The target was a DUF309 domain-containing protein from Chloroflexineae.

Target sequence: MGSSDHQCSEAADALVCGIHLFNQGEFWHAHEQWEICWRAAQGMDADFYQALIQSAAALVKWRQGNLRGLRLNWAKAQRRLSRLPSFYRGIDLARLQTAMTALVNDPELASAPVLDLPPAQ

Starting minibinder sequence: QEELTPEEFAEENREYRIGRRLMMRAYRQAKAEGNEAAMQLVDYYFGDYEGLKENPEAFRIIENLAAAVPESDDDYESMQ

The two are predicted to dock like this:
Amino acid sequence: MGSSDHQCSEAADALVCGIHLFNQGEFWHAHEQWEICWRAAQGMDADFYQALIQSAAALVKWRQGNLRGLRLNWAKAQRRLSRLPSFYRGIDLARLQTAMTALVNDPELASAPVLDLPPAQ
Amino acid sequence: QEELTPEEFAEENREYRIGRRLMMRAYRQAKAEGNEAAMQLVDYYFGDYEGLKENPEAFRIIENLAAAVPESDDDYESMQ
């Protein structure tokens, strides 16, 4: 697992902290942050956080060379993304879907996807 | 992928939450014990609860680790 000393400990918002961790390749820890959001979420927010969680889980498996785990988790994430707008809570979900689809189709040559940070308030 | 019914979605969500909670609790306990082999076992099955259920020996080990985690620690962990 990644180093906990390099985690985004200063974020007030678990969504944003998870994005920072995800973009650093700390997929397991991003998953932990997004669970905080997910546990109280309902409706489209639940689908959104679950899609992020399952995308991160897919990338954990990808990094392990576990293509079954990659495909299983991505399928679950993709089913949730299909129920969401292409842009939600400041995140370009269509871009995520495109990047993950490319990764699943060519895991040996793909790069890890990157999420944009939502605009600051 | 095949469309799921609302009931199938609910079951998939429930199973994922159960597996995820189990894995996260087991990993925390393994880390607290300094048990690197157990940490590797949990890491192997992370995101693969279906595969874990097909391996009874691994499932028993992970369940025992998760059961050692106090319920109140889960509450504090969820607040981070």

All structures and expected effects on binding came from a computer model, and none was measured.

The first trial, R17→L in the binder's first helix, was expected to hurt binding relative to the starting design. The arginine had rested against target W38, whereas the leucine variant could not be placed reliably on the target.

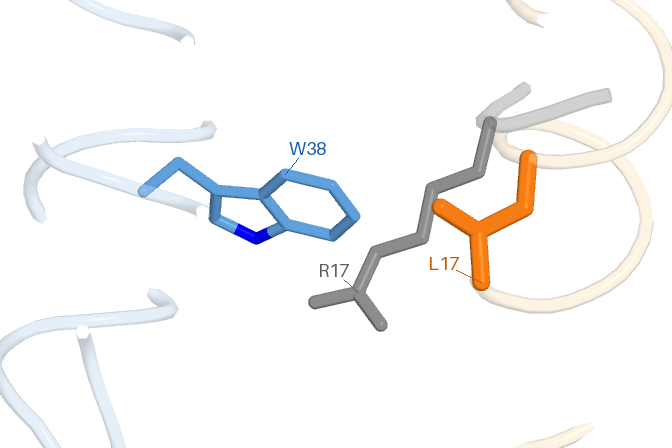
R17→L beside target W38, with the old side chain in gray, the new one in orange and the target in blue. The close-ups each come from a single predicted structure, whose polar contacts are dashed; the discussion ignores those that don't recur across predictions.

With R17→F at the same position, no real difference was expected, and the arginine stayed. This variant's placement was also uncertain. Arginine and phenylalanine both offer a flat group that leucine lacks, which might have suited the ring of target W38, but that was only an inference.

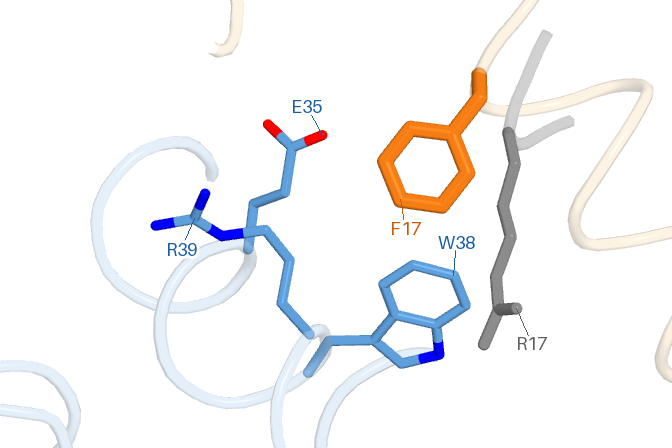
R17→F with target E35, W38 and R39.

In the binder's second helix, Y45→I was expected to hurt. The tyrosine had only grazed target K61, and the variant had no dependable bound arrangement, so the contacts did not explain the loss.

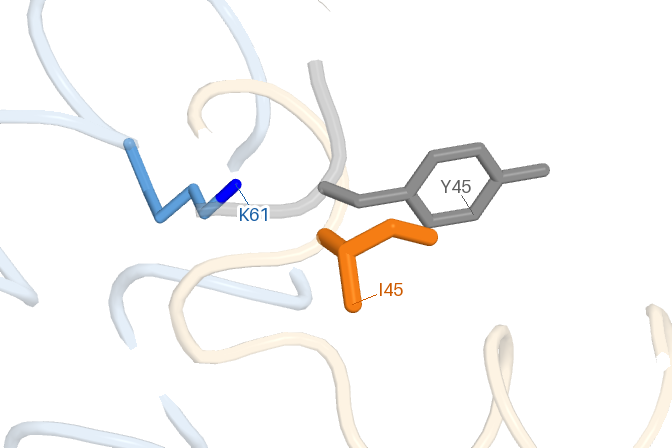
Y45→I next to target K61.

Y45→Q was likewise expected to hurt, and again gave no trustworthy complex. Since neither a hydrophobic nor a polar replacement served, the tyrosine may have supported the binder's own structure.

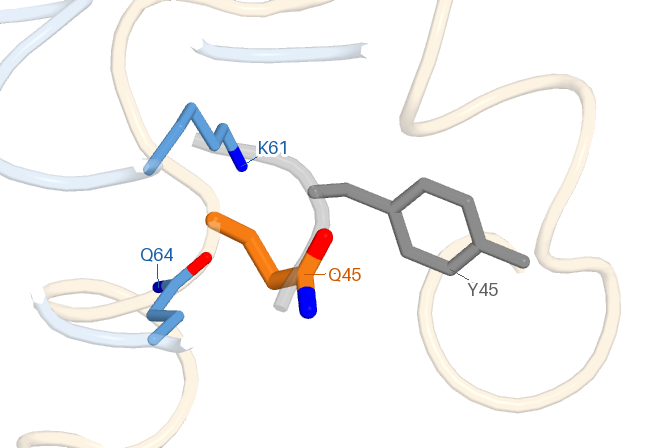
Y45→Q with target K61 and Q64.

Back in the first helix, F9→A was expected to hurt, leaving the starting design as the running best. The phenylalanine had lain against target R79, R80 and R83, whose long side chains offer nonpolar surface as well as charge. Alanine was probably too short to cover it, although the variant's position was unresolved.

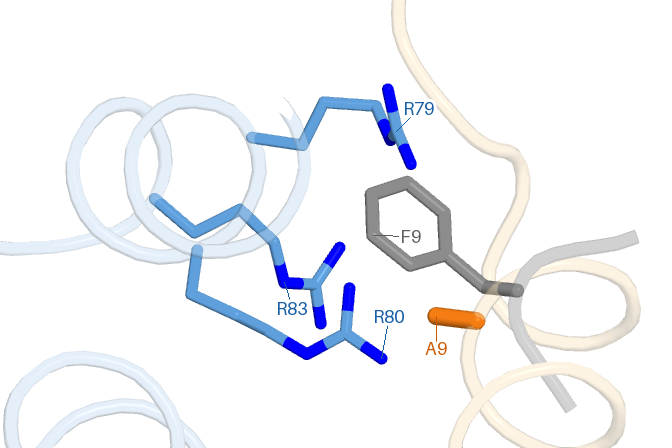
F9→A facing target R79, R80 and R83.

G47→L, in the loop after the binder's second helix, was expected to help greatly and became the running best. Glycine had offered only a backbone hydrogen bond to target N73. Leucine kept that bond and reached target A57 and V60, plausibly covering an unused hydrophobic patch.

The binder also shifted. Its N13 met target W38, and its Y16 gained packing and a hydrogen bond with target E35 while leaving Q54. Binder Y27 and F46 lost touch with target W28 and H31, respectively. Some of the benefit may have come through this rearrangement.

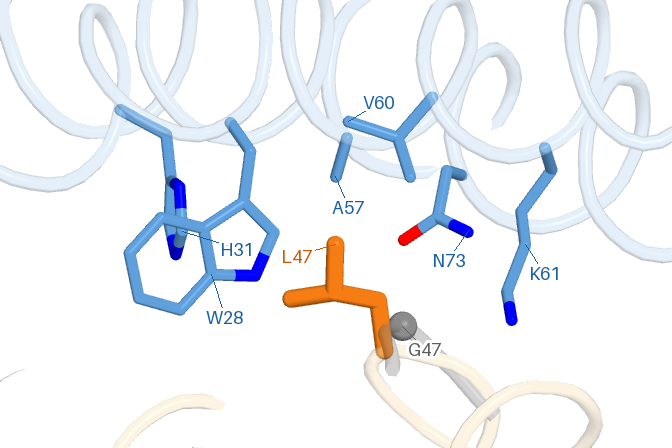
G47→L among target W28, H31, A57, V60, K61 and N73.

On this new background, L47→Q was expected to hurt badly. Leucine's contacts with target A57, V60 and N73 gave way to an uncertain placement, suggesting that a polar amide was a poor match for the two nonpolar side chains there.

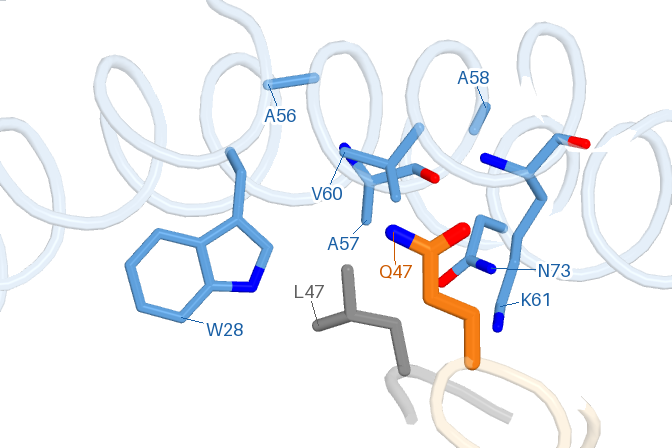
L47→Q, overlaid on the earlier design's pose, near target W28, A57, V60, K61 and N73.

The neighbouring loop change D48→H was also expected to hurt a great deal. In the running best, the aspartate only brushed target K61, N66 and L72, and the histidine variant had no reliable placement, so direct contacts explained little. A negative charge may have mattered near these basic surroundings, since D48 had formed a salt bridge with target R68 in the starting design.

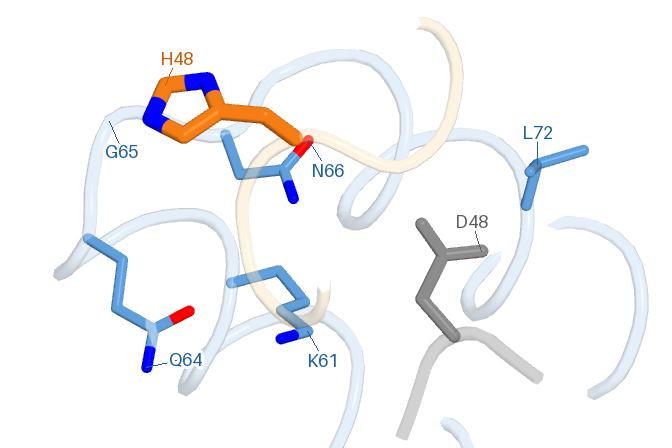
D48→H, overlaid on the earlier design's pose, with target K61, Q64, N66 and L72.

Near the binder's N terminus, L4→W was expected to hurt. Leucine had leaned on target R79, and tryptophan reached both R79 and R80. However, binder E12 lost its salt bridges to both arginines, and binder F9 lost contact with R79. The bulky ring seemed to gain its extra contact at the expense of more useful ones.

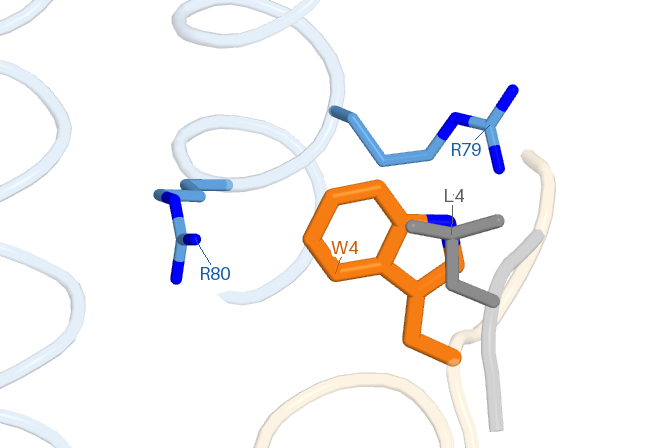
L4→W against target R79 and R80.

Y76→F, in the binder's C-terminal tail, was expected to leave binding about the same and was not kept. Neither ring made lasting contact with the target, so the hydroxyl had no evident role at the interface.

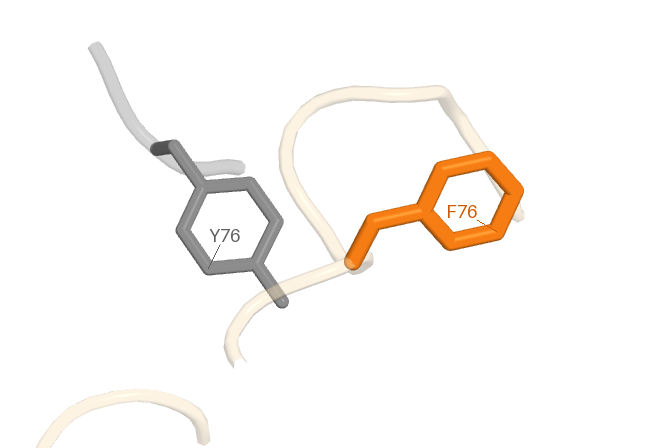
Y76→F, with the old binder overlaid on the new pose and no target residue close enough to draw.

Little effect was expected from M79→R, farther along the tail, and it too was set aside. Methionine had just skimmed target W28, while arginine found no steady partner.

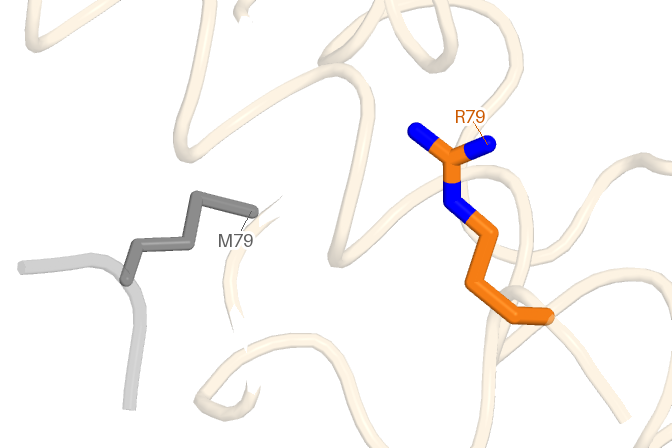
M79→R, with the old binder superposed on the new pose and no target residue within drawing range.

In the first helix, N13→L was expected to hurt severely. The asparagine had sat against target W38 and hydrogen-bonded to target Q50 and R80, while the variant could not be positioned with confidence. Leucine is similar in size but has no side-chain donor or acceptor, so polarity was probably what this site needed.

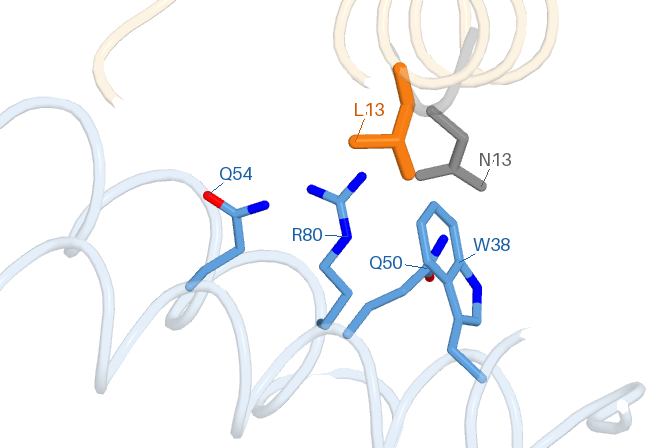
N13→L, overlaid on the earlier design's pose, among target W38, Q50, Q54 and R80.

The next trial, F9→L, was expected to help, and it joined G47→L in the running best. Leucine kept the contacts with target R80 and R83 but gave up R79, and binder N13 lost its hydrogen bond to target Q50. Those losses did not explain a gain. Taken with the alanine trial, the result suggested that the site needed some hydrophobic bulk but no aromatic ring.

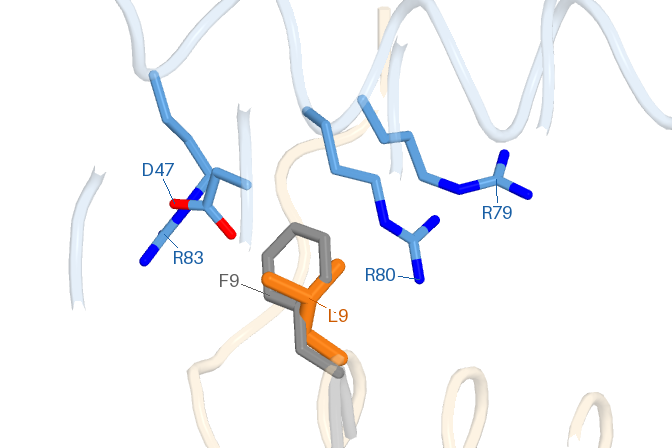
F9→L with target D47, R79, R80 and R83.

M79→F was expected neither to help nor to hurt, and methionine remained. By now it lay against target W28, a contact that phenylalanine did not maintain. As with arginine, the result implied that this tail position contributed little.

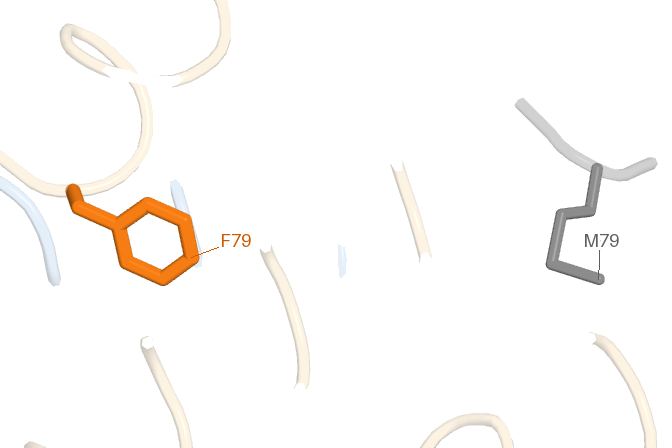
M79→F, with the old binder laid over the new pose and no target residue near enough to show.

Tried again with binder L9 in place, L47→Q was expected to hurt sharply. Leucine had touched target W28, A57 and V60, whereas glutamine retained only A57 and the backbone bond to N73. Elsewhere, binder Y16 and F46 picked up target Q50 and H31, respectively, and binder E12 lost its packing against target K76. The reduced hydrophobic coverage was the likeliest cause.

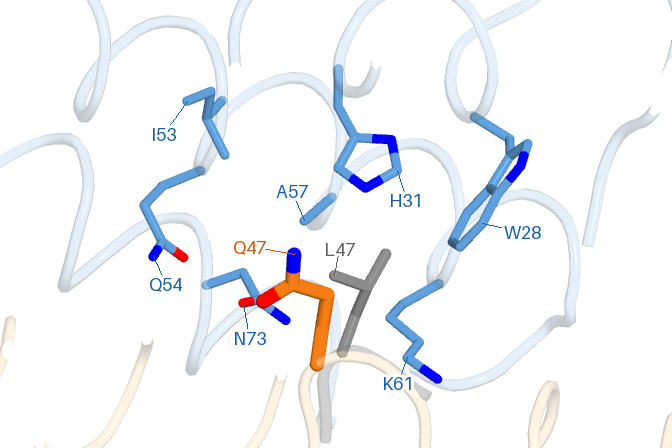
L47→Q near target W28, H31, A57, K61 and N73.

At the same position, L47→F was expected to help and was carried forward into the running best. Phenylalanine preserved the contacts with target W28, A57 and V60 and the backbone bond to N73, and it added target H31 and K61. The larger ring apparently filled this partly aromatic site more completely.

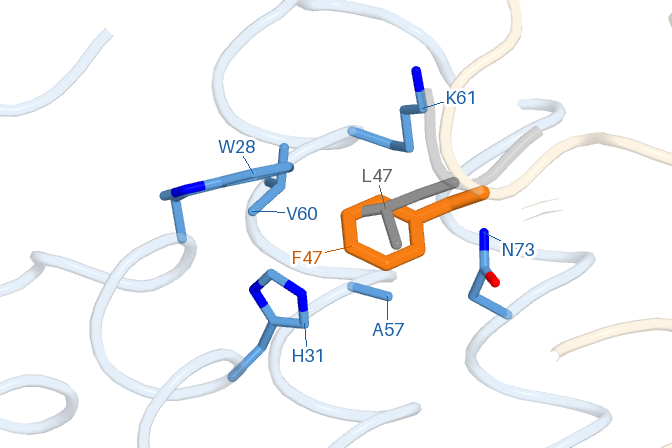
L47→F among target W28, H31, A57, V60, K61 and N73.

Y16→R, in the binder's first helix, was expected to hurt greatly. Tyrosine had hydrogen-bonded to target E35 while nestling against E35, W38 and I53. Arginine instead made a salt bridge with E35 and both packed against and hydrogen-bonded to target Q50. Binder N13 and D43 also gained hydrogen bonds, to target Q50 and Q64 respectively. These polar additions apparently could not replace the ring's packing against W38 and I53.

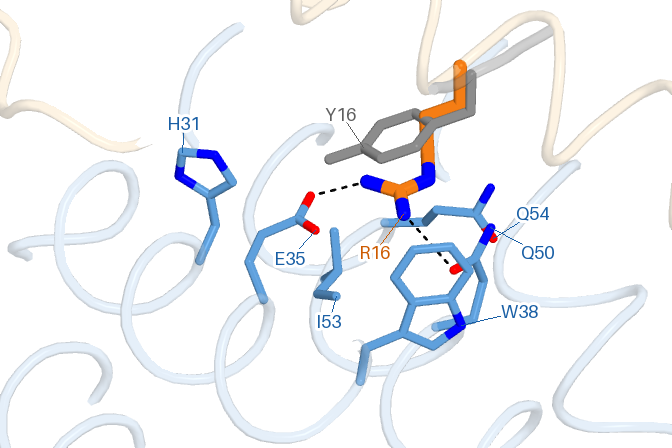
Y16→R with target H31, E35, W38, Q50, I53 and Q54.

The best design overall carried F9→L/G47→F. Together these changes were expected to help greatly relative to the start, and the interface was predicted with confidence.

Final sequence: QEELTPEELAEENREYRIGRRLMMRAYRQAKAEGNEAAMQLVDYYFFDYEGLKENPEAFRIIENLAAAVPESDDDYESMQ

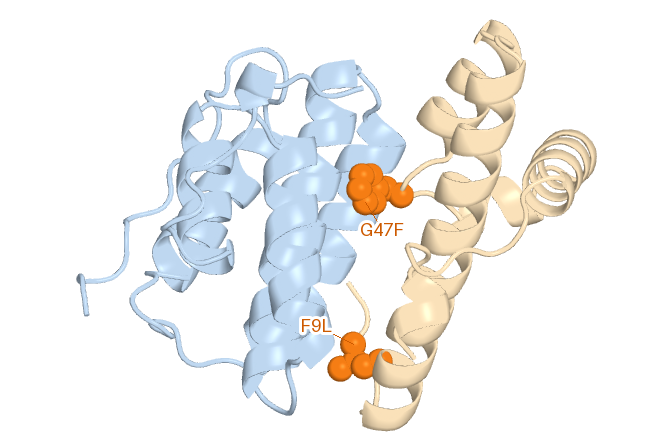
The whole final complex, with the target in pale blue, the binder in pale orange and the side chains changed by F9→L/G47→F as orange spheres.

For this target, the predictions favored above all a large hydrophobic side chain at binder position 47, facing target W28, A57 and V60, with the loop backbone bonded to target N73 and K61. Phenylalanine did best there, followed by leucine. Along the binder's first helix, they favored a medium hydrophobic residue at 9 against target R80 and R83, a hydrogen-bonding asparagine at 13 toward target R80, and a tyrosine at 16 spanning target E35, W38 and I53. Arginine or phenylalanine served at binder position 17, and binder Y45 and D48 were best retained, for less certain reasons. The final model also paired binder E12 with target R79 and R80, binder R20 with target E35, binder D48 with target R68, and binder E50 with target K76.

The predictions argued against glycine or glutamine at binder position 47, alanine at 9, leucine at 13 or 17, and a bulky tryptophan at 4, while the tail changes made little difference. They also cautioned against trading the aromatic packing at 16 for a charge, even one that made a new salt bridge.